Mutations in a nanobody designed against a CdiI immunity protein

The target was the CdiI immunity protein domain-containing protein of Microbacterium hydrocarbonoxydans.

Target sequence: MLRALVTWDGDPAQLTRELLSSPPFVRSGLVVLRLQDIDAAIRRFVSGRASAEDLADWAECVHTVEDIDLDDAARDLIAQALFELSTPELFGSMEDISTSLLRRISSS

Starting nanobody, numbered sequentially along the chain: EVQLVESGGGLVQAGGSLRLSCVASGITLSDKIMAWYRQPPGNERDWVATIYNDLTKSADSVKGRFTVSRDNAKNTLYLQMNSLEPEDTATYYCWDWAKRIWGQGTLVTVSS

Predicted starting complex, target first:
């Protein structure tokens, strides 16, 4: 379920609801969100496979689930991306946010 | 290690004001996405306000009454709370958005 949310394999809101209502599990390790997961989510929007609202919801859901860790190698950029995607009203259109983030990811 | 320590809570009458502080160690708060949350008695934590560089956003329930700010020289995040209402009674937490680290909380009680 955590990996499905990170890779956007299903409805983010439904996956999050199922994860948050589940009993705690003991795991050998945490699922890690990496820049490539952010890139893939943005490209789903850019290609028209998801709406701007869908991308914002995905970003909000991924950040809400505390069992998903952020890759230490790019933690600040990942956090910035999730914040900008989930609160686009502070930053502009999702198109502009996505263009900026893809450039920042490619040069990191 | 990163630590966040809140202070400034207390008992205040409705209509009053308080300023909460969150002192950080182990990180530099400049450039960080920082937030305040609150947990009313018997309820879940609710988002209050976020600051990222010069940008701030607040929950509708506190807009116009609460102001988040930071002092980079003191490595301290602030929440100025004005026109307090009994519904503002909660434990207030400072939150590092990227590291998902909470402070210990400071209790604010607003009496009518």
């Amino acid at each position: 379920m955590l990996r499905a949310l990170v890779t956007w394999d299903g409805d983010p809101a439904q996956l999050t609801r199922e994860l948050l209502s589940s009993p705690p599990f003991v795991r050998s390790g945490l699922v890690v969100l990496r820049l490539q997961d952010i890139d893939a989510a943005i490209r789903r929007f850019v290609s028209g496979r998801a709406s701007a609202e869908d991308l914002a919801d995905w970003a909000e859901c991924v950040h809400t689930v505390e069992d998903i860790d952020l890759d230490d190698a790019a933690r600040d950029l990942i956090a910035q991306a999730l914040f900008e995607l989930s609160t686009p009203e502070l930053f502009g259109s999702m198109e502009d946010i996505s263009t900026s983030l893809l450039r920042r990811i490619s040069s990191s | 290690e990163v630590q966040l320590v809140e202070s400034g809570g207390g008992l205040v009458q409705a209509g009053g004001s308080l300023r909460l502080s969150c002192v950080a160690s182990g990180i530099t708060l400049s450039d960080k996405i920082m937030a305040w949350y609150r947990q009313p008695p018997g309820n879940e934590r609710d988002w209050v306000a976020t600051i990222y560089n010069d940008l701030t956003k607040s929950a509708d329930s506190v807009k116009g009454r609460f102001t988040v700010s930071r002092d980079n020289a003191k490595n301290t995040l602030y929440l100025q709370m004005n026109s307090l209402e009994p519904e503002d009674t909660a434990t207030y937490y400072c939150w590092d958005w990227a590291k998902r680290i909470w402070g210990q909380g400071t209790l604010v009680t607003v009496s009518s």

All structures and effects of mutations described here were inferred from computational predictions, and none was measured.

Judged against the parent sequence, the Tyr52His mutant had a far looser predicted hold on the target. In the binder's CDR2, Tyr52 had rested against target Gln80, Phe83 and Phe91, and with histidine no reliable complex emerged. The smaller, more polar ring was probably a poor partner for the two phenylalanines.

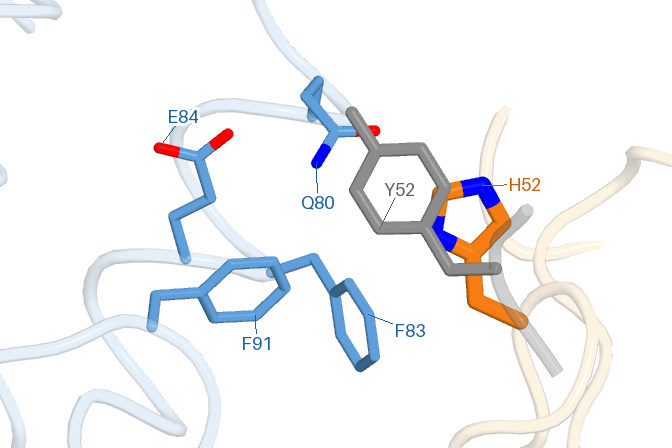
Tyr52His beside target Gln80, Phe83, Glu84 and Phe91, with the old side chain gray, the new one orange and target residues blue. In every panel, a dashed line is a polar contact in that particular model; the text goes by what most predictions agree on, which may be fewer bonds.

Together, Ile33Leu, Tyr52Val, Thr56Val and Arg100Asn made predicted binding much weaker, and the mutant could not be placed with confidence. Binder Ile33 and Tyr52 had both covered target Phe83, while Arg100 in CDR3 had hydrogen-bonded to the backbone of target Val62, His63 and Ile68. Asparagine would struggle to match that reach, although no single mutation could be blamed.

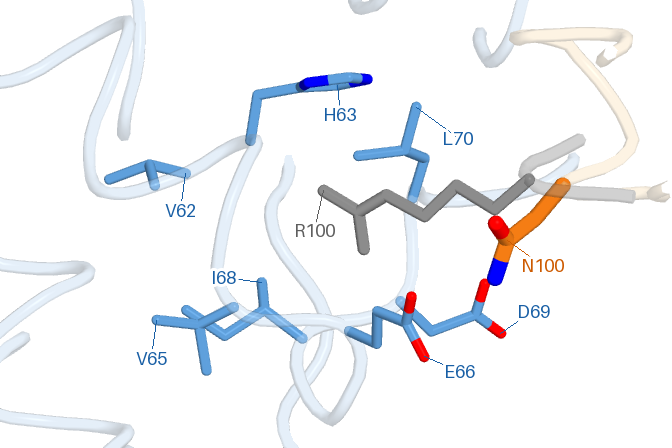
Arg100Asn, overlaid on the parent's pose, near target Val62, His63 and Ile68.

The predicted effect of Thr50Asn with Lys99Arg was much stronger binding. Binder residue 50 still touched target Phe83. In CDR3, Lys99 had sat near the like charge of target Arg75, whereas Arg99 packed against that residue and formed a salt bridge with target Asp76. Arginine's flat, charged end suits both roles and may explain the gain, though it was not tested alone. Both mutations entered the parent sequence.

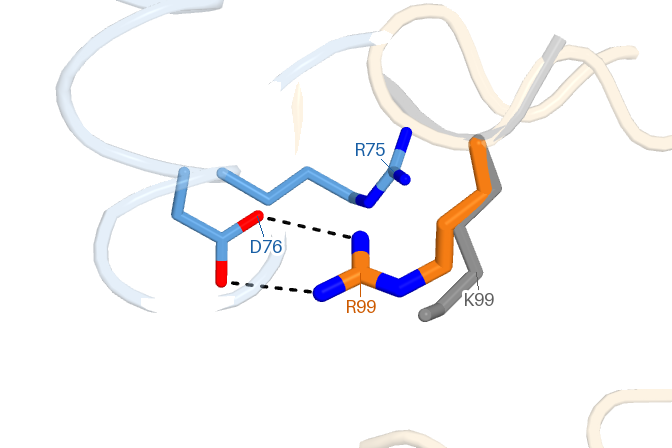
Lys99Arg beside target Arg75 and Asp76.

Combining Asp31Gly, Lys32Gly, Leu55Phe and Arg99Gly produced far looser predicted binding, with no dependable pose. The glycines removed binder Lys32 and Arg99, both of which had contacted target Asp76, and may also have made the loops floppier. Any effect of enlarging binder Leu55 beside target Phe91 could not be separated from these losses.

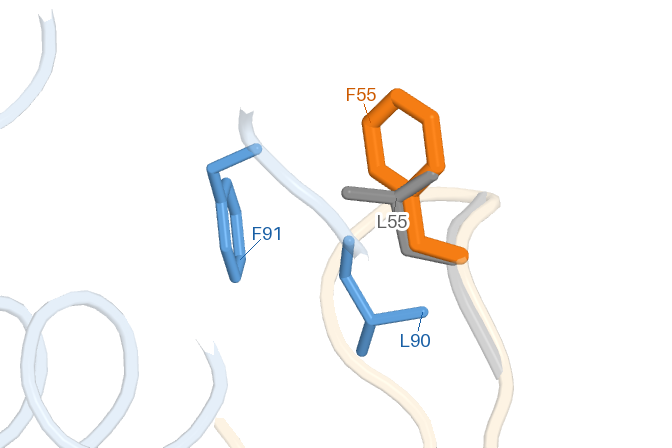
Leu55Phe, overlaid on the parent's pose, near target Leu90 and Phe91.

The Trp97Asn mutant was expected to hold the target far more loosely than its parent. In CDR3, Trp97 had spanned target His63, Ala79, Leu82 and Phe83, with a backbone hydrogen bond to His63. A small amide could hardly cover this largely nonpolar surface, which probably explains why no credible complex remained.

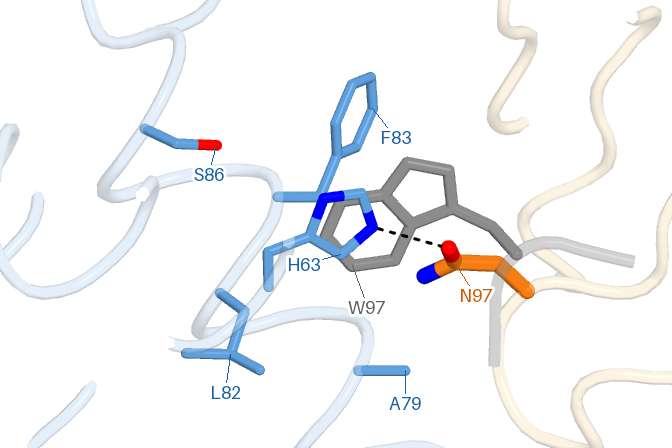
Trp97Asn among target His63, Ala79, Leu82 and Phe83.

Lys32Trp with Leu55Ile made predicted binding weaker. In CDR1, Lys32 had lain against target Asp76, but tryptophan found no stable partner, and the differently branched Ile55 only grazed target Phe91. Although new contacts appeared nearby, binder Ala98 and Arg100 lost hydrogen bonds to target Arg75 and Glu66, respectively, suggesting that the disturbance extended to CDR3.

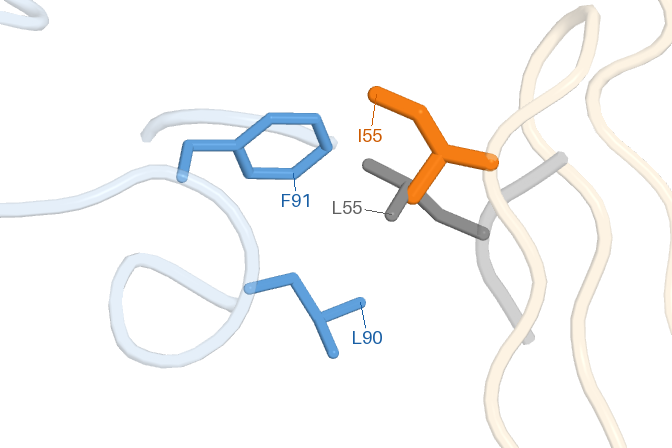
Leu55Ile beside target Leu90 and Phe91.

The expected effect of Ile33Val was stronger binding, and the mutation was retained. One carbon smaller, this CDR1 side chain kept target Gln80 and Phe83 but released Ala79. Binder Ala98 gained contact with target Asp76, and Arg100 with target Leu70 and the Val65 backbone, while Tyr52 lost target Glu84 and Trp97 lost Ala79. Reduced bulk may have let CDR3 settle better, but this mixed exchange did not fully explain the gain.

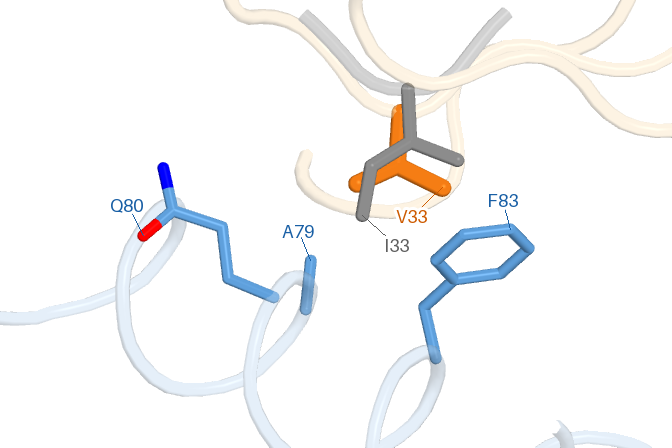
Ile33Val beside target Ala79, Gln80 and Phe83.

Compared with the new parent, Asp31Gly produced looser predicted binding. Binder Asp31 had scarcely reached target Gln80, and glycine actually gained a backbone hydrogen bond to it. The contacts therefore did not explain the decline, which might have reflected a change in the shape or flexibility of CDR1.

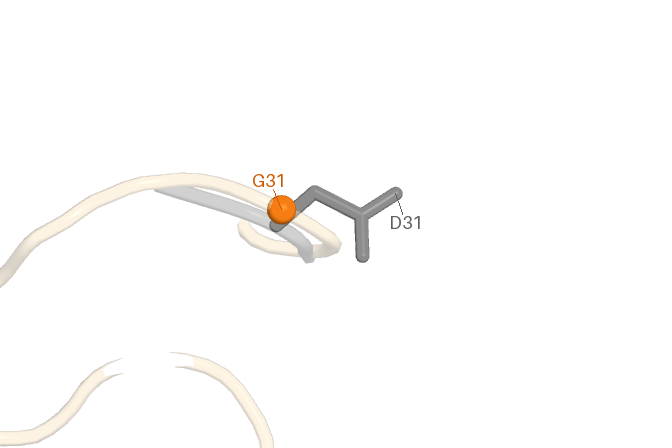
Asp31Gly, with no target residue close enough to be drawn.

The mutant carrying Tyr52Phe, Ala98Val, Arg99Asp and Arg100Gly had a far looser predicted hold, and its position on the target was uncertain. Binder Asp99 replaced the salt bridge to target Asp76 with a likely repulsion, and Gly100 had no side chain to bond to the backbone of target His63, Val65 and Ile68. Either could have been costly, obscuring the effects at positions 52 and 98.

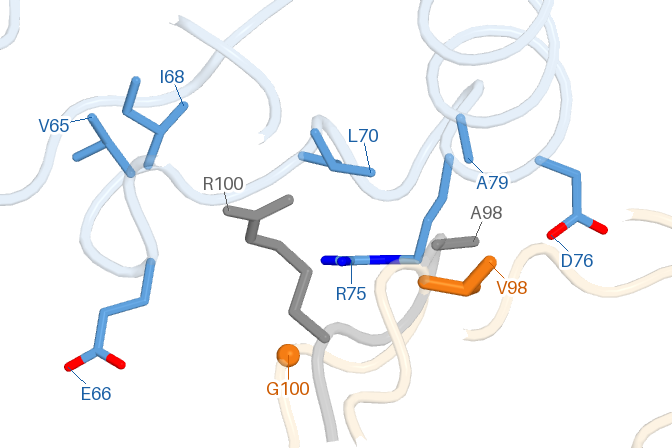
Ala98Val and Arg100Gly near target Glu66, Ile68, Leu70, Arg75 and Asp76.

Asn50Tyr, Tyr52Leu, Leu55Lys and Thr56Ile together made predicted binding stronger. The larger Tyr50 reached target His63 as well as Phe83, and Leu52 preserved contact with target Gln80, Phe83 and Phe91. Lys55 lay along target Leu90 and Phe91 and added a hydrogen bond to the Leu90 backbone, while Ile56 stayed peripheral. Binder Lys32 gained a salt bridge to target Asp76, Val33 shifted onto target Ala79, and Lys57 exchanged its salt bridge with target Glu89 for contact with Phe83. Credit could not be divided among these CDR2 mutations, and all four were carried forward.

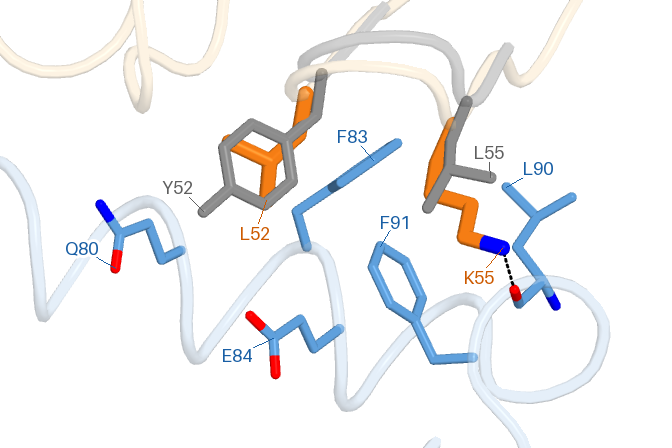
Tyr52Leu and Leu55Lys beside target Gln80, Phe83, Leu90 and Phe91.

The computed effect of Asp31Asn with Lys32Arg was weaker binding. Binder residue 31 kept the backbone hydrogen bond to target Gln80 seen in this parent, and Arg32 kept the salt bridge to target Asp76 but not lysine's close packing. That small difference offered only a partial explanation.

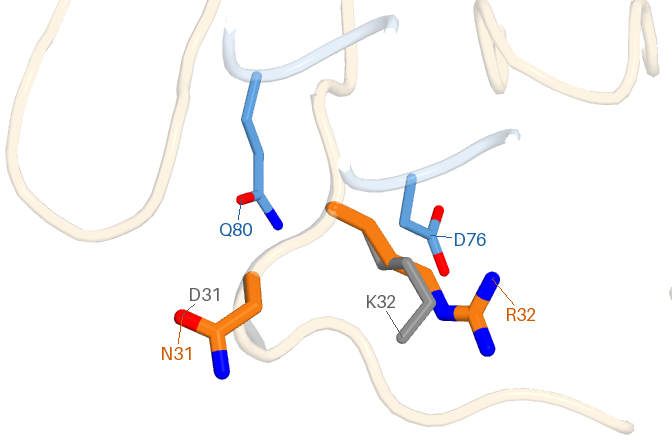
Asp31Asn and Lys32Arg near target Asp76 and Gln80.

Tyr50Ser with Leu52Val produced far looser predicted binding. Both binder side chains shrank, with Ser50 losing target His63 and Val52 losing target Gln80. Binder Trp97 also lost its hydrogen bond to the His63 backbone. Val33 regained target Gln80 and Phe83, but apparently could not make up for the thinner coverage by CDR2.

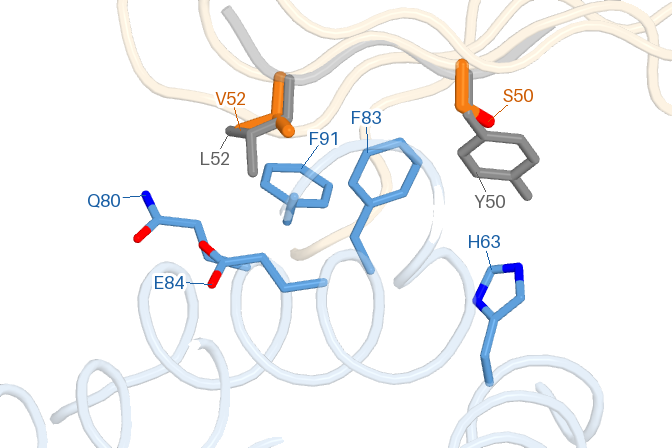
Tyr50Ser and Leu52Val near target His63, Gln80, Phe83 and Phe91.

Against the same parent, the Lys57Asp mutant had a looser predicted hold. Both side chains touched target Phe83 and Thr87, so the contacts alone gave no explanation. The reversed charge may have been unfavorable near acidic target residues such as Glu60.

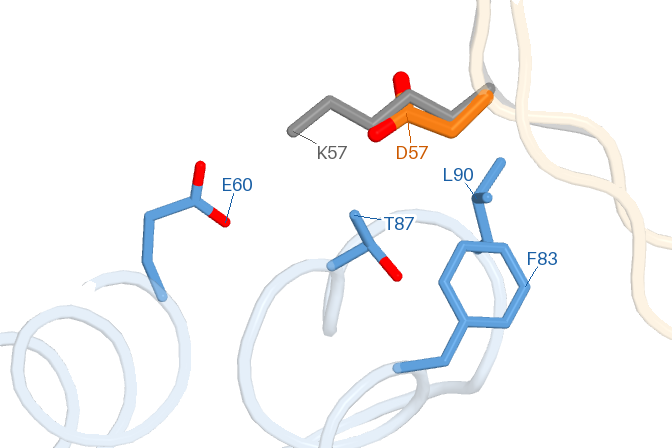
Lys57Asp near target Glu60, Phe83, Thr87 and Leu90.

Asp31Arg made predicted binding much weaker and left no trustworthy pose. Binder Asp31 had bonded to target Gln80 through its backbone, which arginine could in principle also do, so the cause was unclear. As with glycine and asparagine, a role for aspartate in the loop itself remained possible.

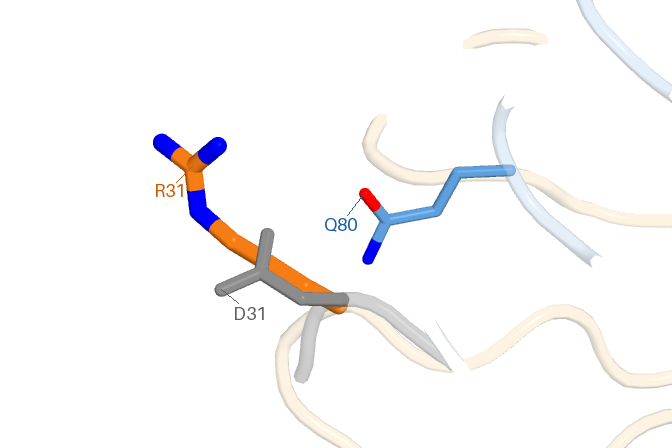
Asp31Arg, overlaid on the parent's pose, near target Gln80.

The expected effect of Val33Ile with Arg99Gln was much weaker binding. Neutral Gln99 lost the salt bridge to target Asp76 and only brushed Arg75. Ile33 added contacts with target Gln80 and Phe83, but binder Tyr50, Leu52 and Lys57 each lost one. Crowding at position 33 would fit the earlier advantage of valine, although the lost charge could also have contributed.

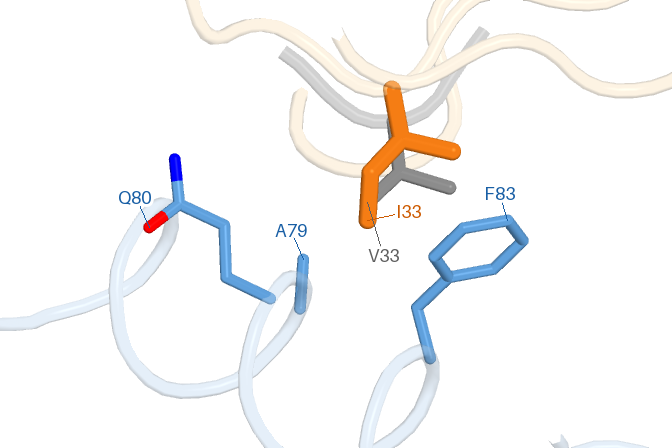
Val33Ile beside target Ala79, Gln80 and Phe83.

Combining Tyr50Thr, Leu52Phe, Ile56Thr and Ala98Gly produced looser predicted binding. Phe52 kept leucine's three partners and Thr56 remained marginal. However, Thr50 no longer reached target His63, and Gly98 kept its backbone bond to target Arg75 without alanine's packing. As in the Ser50 mutant, binder Trp97 lost its bond to the His63 backbone, suggesting that Tyr50 helped to support this region.

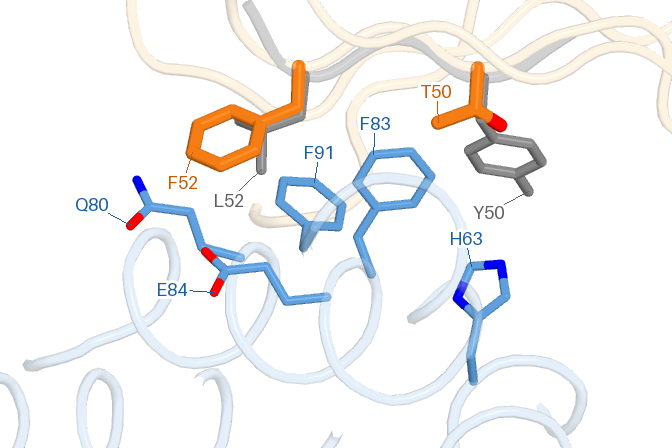
Tyr50Thr and Leu52Phe near target His63, Gln80, Phe83 and Phe91.

The mutant with Leu52His and Arg100Tyr had a far looser predicted hold than its parent. His52 lost target Phe91, echoing the earlier difficulty with histidine there. Tyr100 merely skimmed the target loop at Glu66 and Ile68, whose backbone had hydrogen-bonded to arginine. Binder Tyr50 and Trp97 also lost interactions with target His63, so both mutations may have shifted the fit.

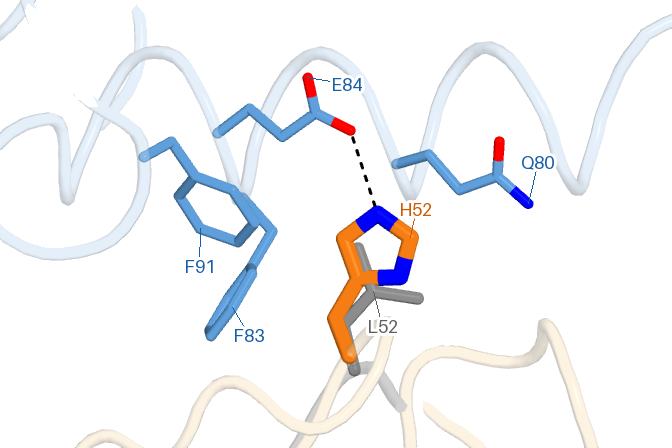
Leu52His beside target Gln80, Phe83, Glu84 and Phe91.

The best design differed from the start by Ile33Val, Thr50Tyr, Tyr52Leu, Leu55Lys, Thr56Ile and Lys99Arg. It had a confidently modelled interface and was predicted to bind far more strongly than the starting nanobody.

Final sequence: EVQLVESGGGLVQAGGSLRLSCVASGITLSDKVMAWYRQPPGNERDWVAYILNDKIKSADSVKGRFTVSRDNAKNTLYLQMNSLEPEDTATYYCWDWARRIWGQGTLVTVSS

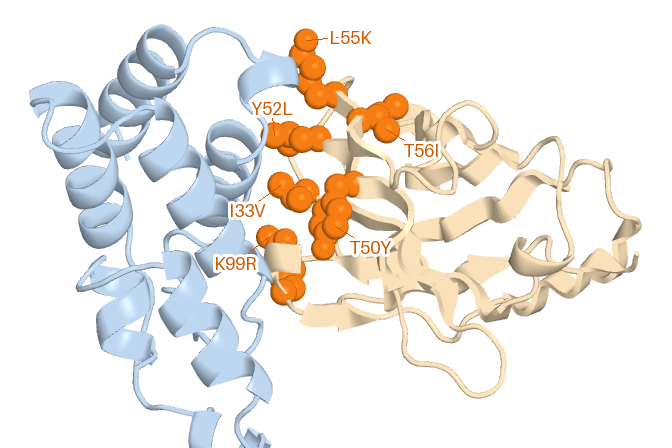
The whole final complex, with the target pale blue, the binder pale orange and side chains that differ from the start as orange spheres.

Overall, the predictions favored nonpolar coverage of the target's helical surface around His63, Ala79, Leu82, Phe83 and Phe91. In the binder, this meant tryptophan at 97, a compact valine at 33, and a large aromatic residue at 50 paired with leucine at 52. Around that core they favored long, positively charged side chains: Lys32 and Arg99 for target Asp76, Arg100 for the backbone of the Glu66 to Ile68 loop, Lys55 for the Leu90 backbone, and Lys57 beside Phe83 and Thr87. The preferences at 32, 50, 55, 99 and 100, and for leucine at 52, rested on combined mutations and were less certain.

The predictions argued against a small polar residue at binder position 97, histidine at 52, aspartate at 57, shrinking 50 and 52 together, and giving up either CDR3 arginine. Positive charge was not favored everywhere, since arginine at 31 fared very poorly and every mutant that replaced binder Asp31 fell below its parent.